# Reshaping a minibinder against a halobacterial output domain

The binder covers a patch made of the target's long N-terminal segment, a tryptophan on a short helix, and neighboring loops rich in glycine, serine and aspartate. The target is a halobacterial output domain-containing protein from Halomicrobium, and the binder is a helical minibinder of 94 residues. All structures and binding outcomes here are computed predictions rather than measurements.

Target sequence: MDSDDSTVYMIRGDTGDEWVSPTPAEDVIVESLRSASDLTAAEIDDLGSYVDADELAAVVNGSDEAITFAVEGYDVTVTSDGDVAVE

Starting binder: SPRSMDELFEEAERELRELGLSRFQMRRARRVIRALRRLVREILRSGRLPSEREIRRRALRIIERISPFMSRREIDVFADLVDDLIDYLKRRLQ

Predicted structure:
């Protein structure tokens, strides 16, 4: 049907109307990684090279609680309640 | 005639059902609906109309807490609902 509707967004509550112009969840994950590390955009590959898309989708749609995967020496944990943690 | 609070929430839930959400996503969406009902009732009980920005901020916090991952279509349903709830509250409290 309409593949553009397959994109999942994160709702983040730090500004007034921001939830109607949300950020794709994958971009939030990359942003969190870059904020917690010294990695550049060139050092981070497409997210699908680090985590299985179906496993991430299960967390994002709420059927699993969390997933942890490695990105360039960092552990990234995404939870179904919207937390993105980088170690 | 203007739509009641219940009619606005029933329409939003019907629209959500038409999106084909997973049962887990739909459960979270229903929790958002319930929390938004409580927000509206609290505002009505107070008798004071917060600014539109404050109402949107409270709705955003509810959504972020309960259902932080959404498709564009789901976001559009809730954005329209919140707009309608603001109009409803203005009619009741202004």
């Amino acid at each position: 049907m309409d593949s553009d509707d397959s994109t999942v967004y994160m709702i983040r509550g730090d500004t007034g109307d921001e939830w109607v112009s949300p950020t794709p969840a994958e971009d939030v994950i990359v942003e969190s990684l870059r904020s917690a590390s010294d990695l550049t955009a060139a050092e981070i590959d497409d997210l699908g090279s680090y985590v299985d898309a179906d496993e991430l989708a299960a967390v994002v749609n709420g059927s699993d609680e969390a997933i942890t995967f490695a990105v360039e020496g960092y552990d990234v944990t995404v939870t179904s309640d919207g937390d993105v943690a980088v170690e | 005639s203007p739509r009641s609070m219940d009619e606005l929430f029933e329409e939003a839930e019907r629209e959500l059902r038409e999106l084909g959400l997973s049962r887990f996503q739909m459960r979270r969406a229903r929790r958002v609906i319930r929390a938004l009902r409580r927000l509206v009732r609290e505002i009505l009980r107070s008798g004071r109309l917060p600014s539109e920005r404050e109402i949107r901020r409270r709705a955003l916090r509810i959504i972020e807490r309960i259902s932080p991952f959404m498709s564009r279509r789901e976001i559009d349903v809730f954005a329209d609902l919140v707009d309608d709830l603001i109009d409803y509250l203005k009619r009741r409290l202004q």

Each step adds mutations to the template, the best design so far, and is compared with it.

## Helix 3, the following loop and their neighbors

What happens with L60V+M70F, in helix 3 and the loop after it?

The variant comes out far behind in the prediction, with no reliable placement on the target. In the template, Leu60 rests on target Gly13 and Trp19, while Met70 pairs its backbone with target Tyr9 and touches Ile11. Valine may be too short or phenylalanine too bulky.

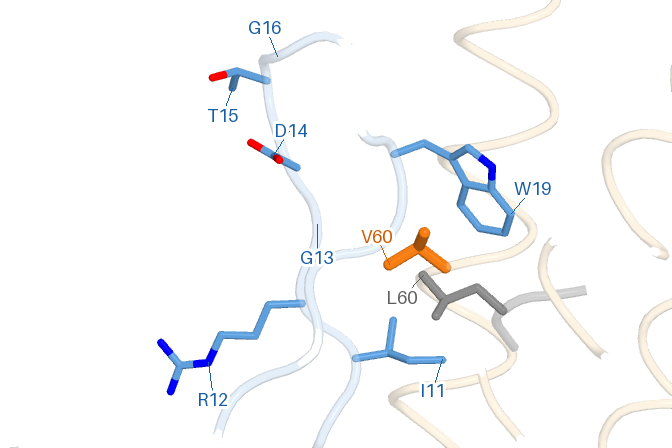
L60V near target Gly13 and Trp19, with the old side chain gray, the new one orange and target residues blue. The close-ups each come from a single predicted structure, whose polar contacts are dashed; only those that persist from model to model count as bonds in the text.

How does R28L+I75P, in helices 2 and 4, fare?

Predicted binding is greatly reduced, and the binder's position becomes uncertain. Leucine cannot reproduce the side-chain hydrogen bonding of Arg28 to target Ser80. Proline may distort helix 4 where Ile75 lay against target Tyr9, Ile11 and Pro22.

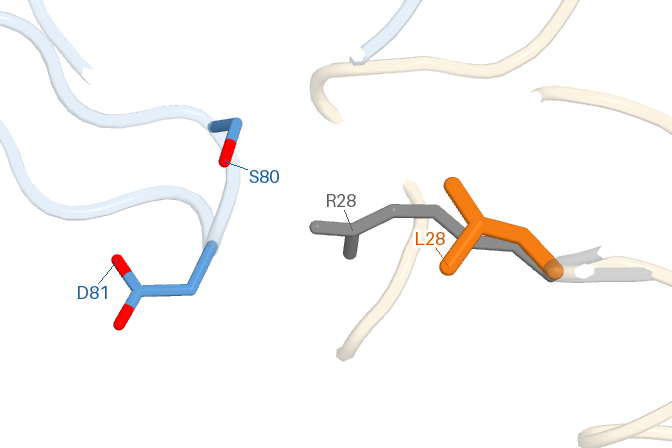
R28L beside target Ser80 and Asp81, with the variant overlaid on the template's pose.

What does L60Y+F69H do to helix 3 and the loop?

It is predicted to weaken binding sharply, leaving no dependable pose. Binder Phe69 occupied a pocket lined by target Val8, Met10, Ala25, Val60, Ser80 and Gly82. The smaller, more polar histidine probably suits this largely nonpolar site poorly, and tyrosine at binder position 60 could crowd target Trp19.

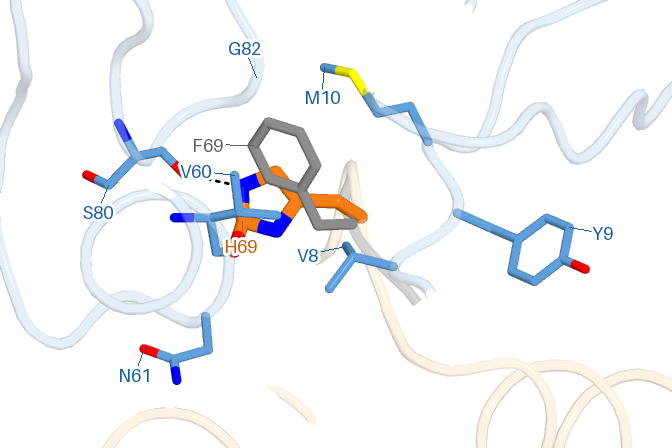
F69H among target Val8, Met10, Val60 and Ser80.

What follows from Q25T+M70S, in helix 2 and the loop?

This step falls far behind in the prediction and gives no clear complex. Both side chains shorten, so threonine may miss target Asn61, which Gln25 touched, and serine offers little to replace the methionine against target Ile11.

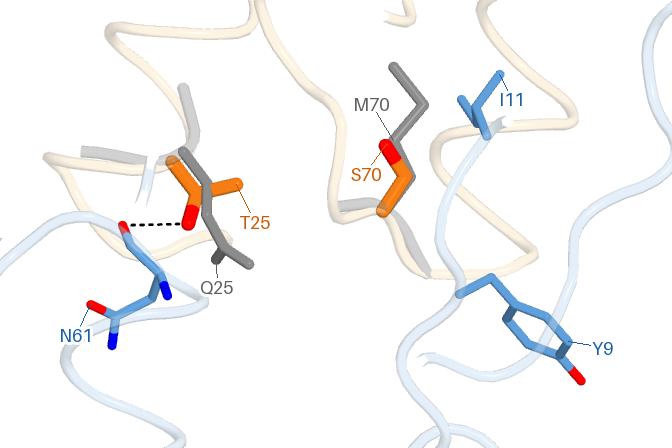
M70S and Q25T with target Tyr9, Ile11 and Asn61.

What about R28Q+E64Y+F69S+I75Y, spread across the binding face?

Predicted binding is much reduced, and no trustworthy pose emerges. The binder gives up the charge of Arg28, the ring of Phe69 and the compact shape of Ile75. It also loses Glu64, which touched target Arg12 and hydrogen-bonded to the Gly13 backbone. No single mutation can be blamed.

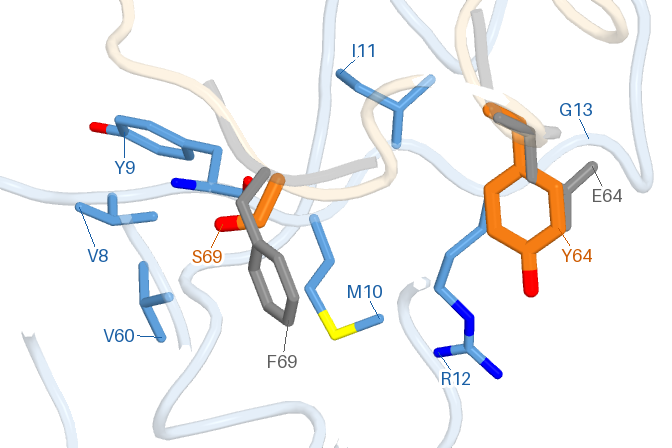
F69S and E64Y near target Met10, Arg12, Gly13 and Val60, with the variant overlaid on the template's pose.

How does E64R+F78Y, in helices 3 and 4, compare?

It comes out ahead in the prediction and becomes the template. Arg64 leans on target Ile11 in place of the glutamate's contacts with Arg12 and Gly13, while Tyr78 only grazes target Trp19, where phenylalanine had packed. Binder Leu60 gains contact with target Ile11, and binder Arg72 with target Tyr9, but binder Ile63 and the Pro68 backbone lose theirs with Ile11. Arginine's long, positive side chain may suit this acidic target, although the mixed changes do not settle the cause.

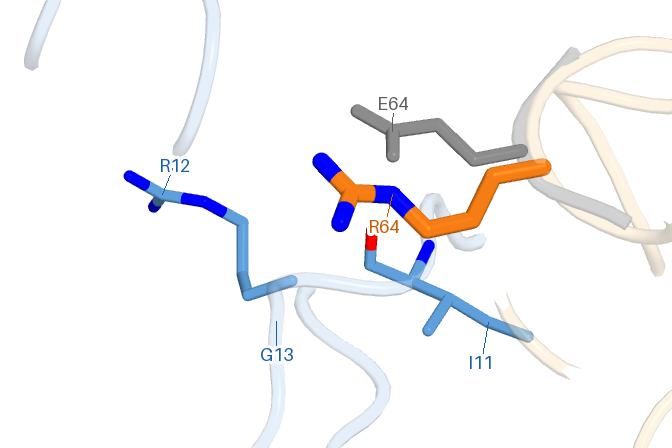
E64R beside target Ile11, Arg12 and Gly13.

## The loop's pocket and the flanking helices

What is the effect of L60I+F69M, in helix 3 and the loop?

The pair is predicted to weaken binding. Ile60 keeps target Trp19 but trades Ile11 for Asp14. Met69 stays in the pocket without reaching target Val8 and Ala25, which suggests that a flexible chain fills it less fully than a ring.

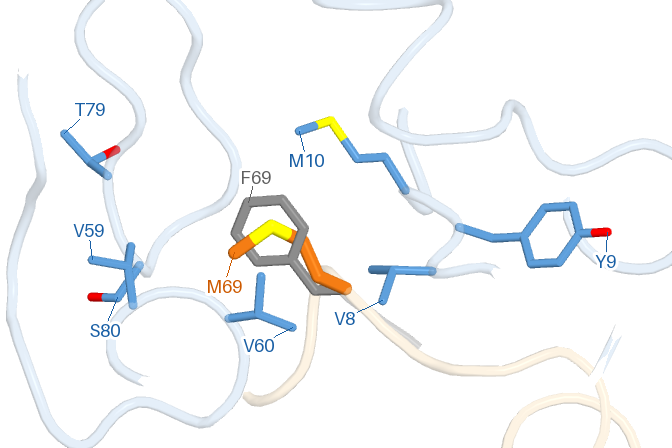
F69M among target Val8, Met10, Val60 and Ser80.

Where does F69N+Y78H, in the loop and helix 4, land?

It lands far behind in the prediction, without a reliable pose. Asparagine puts a small polar amide where the ring met target Val8, Met10 and Val60. That seems the likelier cause, since binder Tyr78 only brushed target Trp19, but the histidine may contribute.

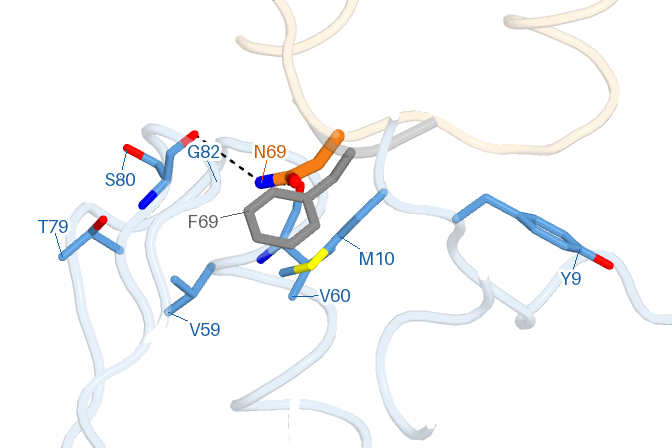
F69N near target Met10, Val60, Ser80 and Gly82.

What comes of F24H+Y78W, in helices 2 and 4?

Predicted binding is essentially unchanged, so the template stays. His24 covers target Gly62 and Ser63 as phenylalanine did. The larger Trp78 makes fuller contact with target Trp19, and binder Arg28 gains a salt bridge to target Asp81, yet these additions bring no net benefit.

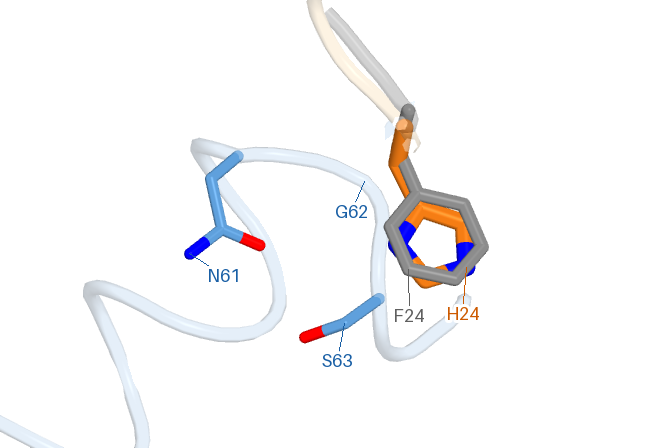
F24H beside target Asn61, Gly62 and Ser63.

How does the design respond to F69S+A79I, in the loop and helix 4?

Predicted binding is sharply reduced, and the binder cannot be placed with confidence. Serine would leave most of the Phe69 pocket empty. Binder Ala79 sat against target Trp19, where a branched isoleucine may not fit.

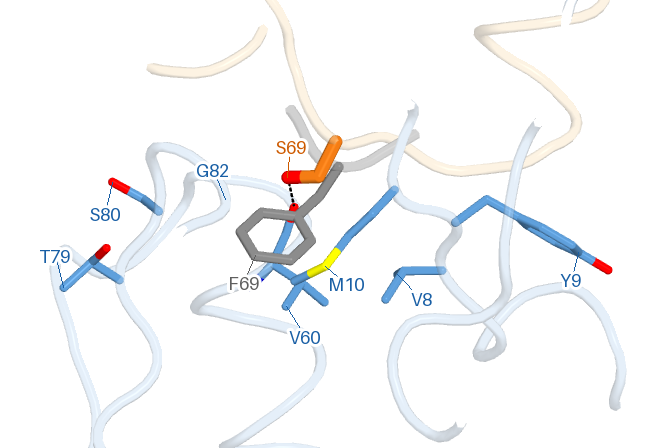
F69S among target Val8, Met10, Val60 and Gly82.

What does Q25Y+F69Q, in helix 2 and the loop, bring?

The variant comes out far behind in the prediction, its pose unresolved. Glutamine resembles methionine in length, but its polar tip is probably less welcome in the pocket. Tyrosine at binder position 25 also adds bulk beside target Asn61.

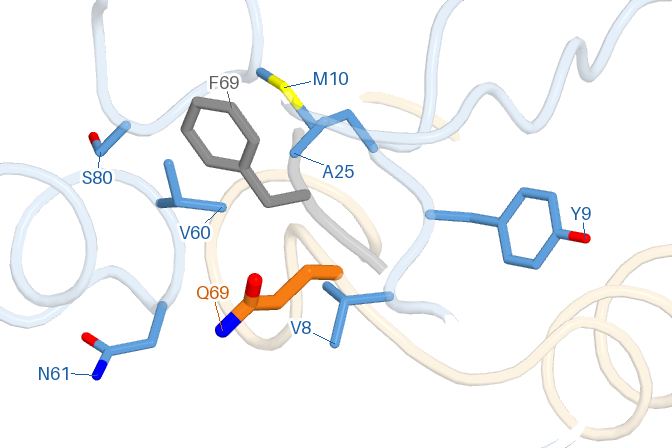
F69Q among target Val8, Met10, Ala25 and Val60.

And P68M+D83K, in the loop and helix 4?

These mutations are predicted to weaken binding greatly, and no convincing complex forms. Binder Pro68 lay against target Asp81 and Gly82, and its rigidity may shape the loop that presents Phe69. The binder's own Asp83 had no lasting target contact, so any effect of reversing its charge is probably indirect.

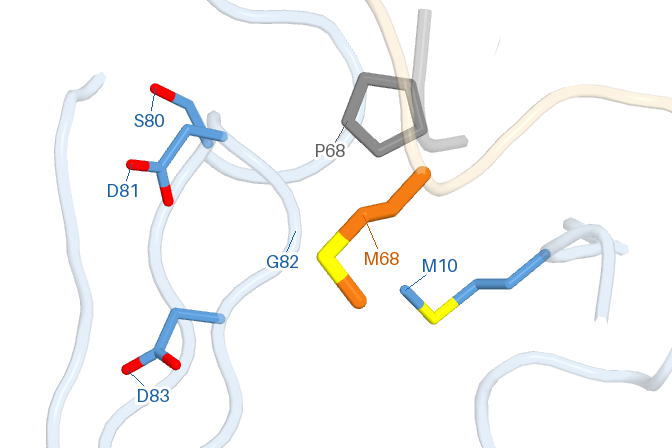
P68M near target Asp81 and Gly82, with the variant overlaid on the template's pose.

## Along the target's N-terminal segment

What happens with L60R+R72K, in helices 3 and 4?

Predicted binding is reduced. Arg60 retains leucine's contacts with target Ile11 and Trp19, reaches Asp14 and hydrogen-bonds to the Trp19 backbone. Lys72 keeps target Tyr9 but loses Pro22. That loss, or the cost of placing a charge among nonpolar groups, may outweigh the new bond.

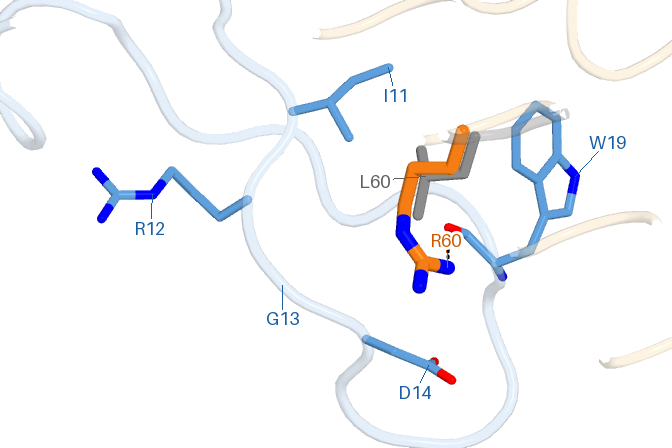
L60R with target Ile11, Asp14 and Trp19.

How does S22A+R56L, just before helix 2 and in helix 3, perform?

It comes out behind in the prediction. Ala22 loses serine's faint touch on target Asn61. Leu56 keeps the arginine's contact with target Trp19 and adds Gly16, while binder Arg64 gains a hydrogen bond to the target's Gly13 backbone. The contacts do not explain the decline.

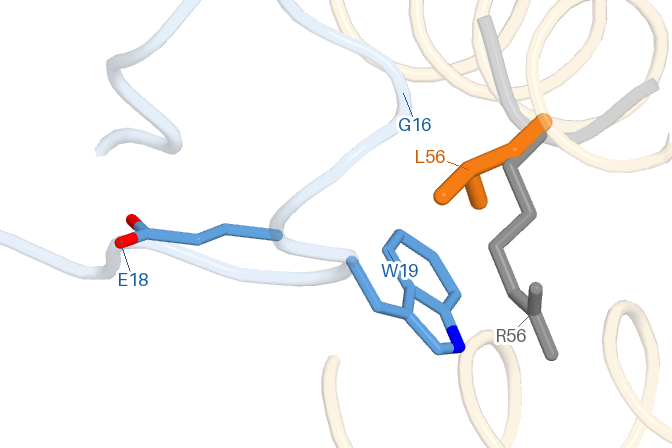
R56L near target Gly16, Glu18 and Trp19.

What results from M70V+E74Q, in the loop and helix 4?

Predicted binding is improved, and both mutations enter the template. Val70 preserves the backbone bond to target Tyr9 and the contact with Ile11, and now also nestles against Tyr9. Valine favors an extended backbone, which may suit this strand-like pairing. Gln74, like the glutamate, makes no persistent contact, but removes a negative charge facing an acidic partner. Binder Arg28 also shifts its hydrogen bond from the backbone of target Ser80 to the side chain and gains a salt bridge to Asp81.

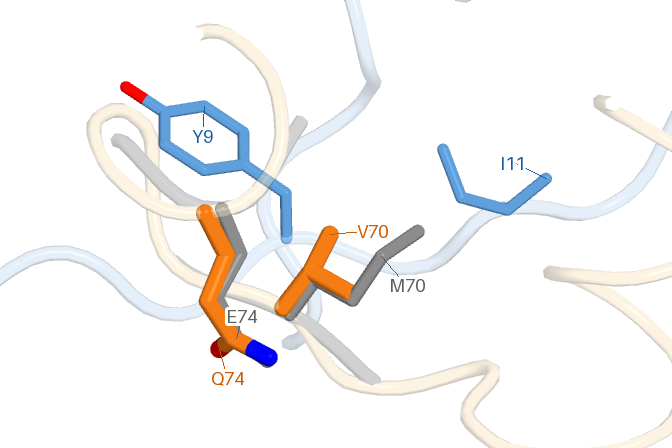
M70V and E74Q with target Tyr9 and Ile11.

## The pocket and its rim

What does F9L+I63L+S67A+F69Y do, across helix 1, helix 3 and the loop?

It is predicted to strengthen binding, and all four mutations are carried forward. Tyr69 keeps the phenylalanine's pocket contacts and adds a hydrogen bond to the backbone of target Thr79. Leu63 touches target Trp19 as isoleucine did, and binder positions 9 and 67 still lack steady contacts.

Nearby, binder Arg64 exchanges a bond to the target's Arg12 backbone for one to the Asp81 backbone and a salt bridge with target Asp83. Binder Arg57 and Leu60 let go of target Asp14. A ring that both fills the pocket and bonds to its edge is a plausible reason for the gain, but it is never tested alone.

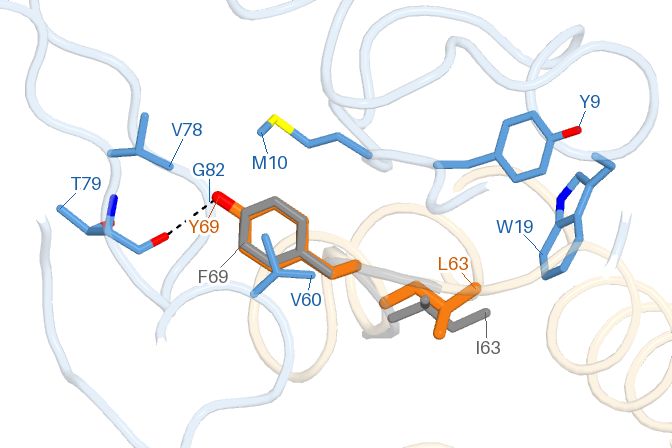
F69Y and I63L with target Met10, Trp19, Val60 and Thr79.

How does R28P+R56K, in helices 2 and 3, turn out?

It comes out far behind in the prediction. Pro28 loses the arginine's hydrogen bonds to target Ser80 and its salt bridge to Asp81, and may kink helix 2. Lys56 rests on target Trp19, to which the Arg56 backbone had hydrogen-bonded. Binder Arg64 also releases target Asp81 and Asp83. Proline is the likelier cause, as lysine is a conservative replacement.

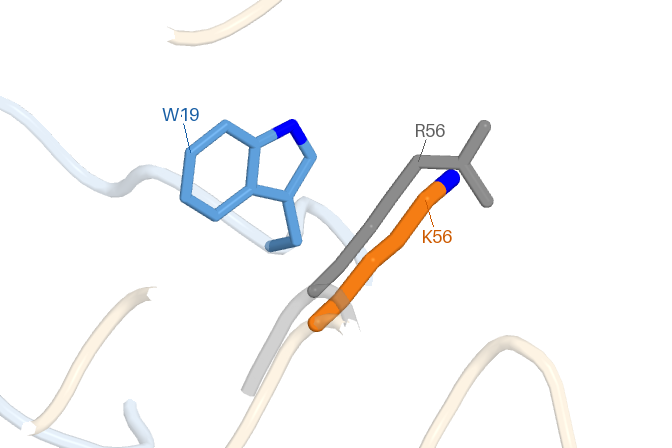
R56K beside target Trp19.

What is the effect of F24W+R61N, also in helices 2 and 3?

Predicted binding is about the same, and the template is kept. Trp24 lies on target Gly62 and Ser63 like the other rings tried there, while Asn61 loses the arginine's marginal contact with target Gly13. Binder Arg64 again loses its links to target Asp81 and Asp83, suggesting that they are not essential.

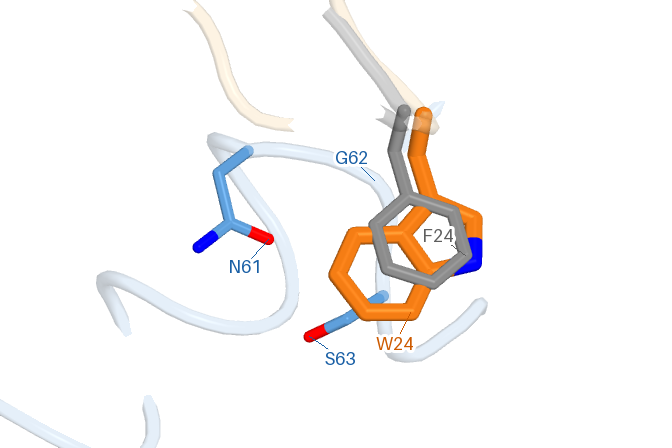
F24W beside target Asn61, Gly62 and Ser63.

## The whole interface

The best design carries F9L+I63L+E64R+S67A+F69Y+M70V+E74Q+F78Y. It comes out far ahead of the starting binder in the prediction, with a confidently modelled interface.

Final binder: SPRSMDELLEEAERELRELGLSRFQMRRARRVIRALRRLVREILRSGRLPSEREIRRRALRILRRIAPYVSRRQIDVYADLVDDLIDYLKRRLQ

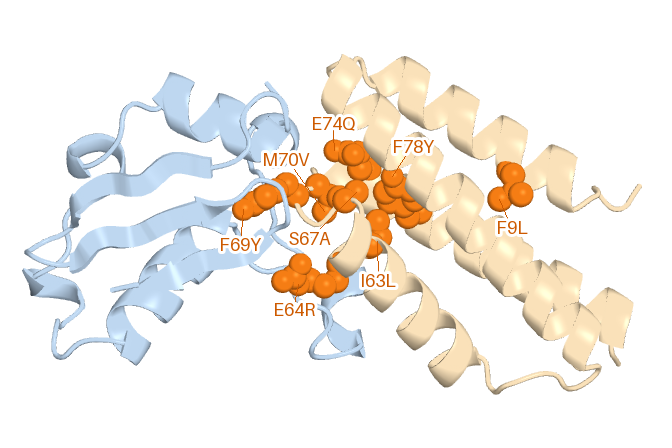
The final complex, with the target pale blue, the binder pale orange and side chains that differ from the start as orange spheres.

Because mutations always came in groups, the preferences at single positions are inferences. The predictions favor a binder loop with proline at 68, tyrosine or phenylalanine at 69 to fill the target's pocket, and a moderately sized nonpolar residue such as valine at 70, its backbone paired with target Tyr9.

Around target Trp19, they favor a nonpolar surface formed by binder Leu60, Leu63, Ile75, Ala79 and Val82. Arginine suits binder position 28, facing target Ser80 and Asp81, and position 64, beside target Ile11. Binder positions 24 and 78 accept several aromatic rings.

The predictions disfavor smaller or polar replacements for the six-membered ring at 69, serine or phenylalanine at 70, the tested departures from leucine at 60, extra bulk at 79, and proline at helical positions 28 and 75.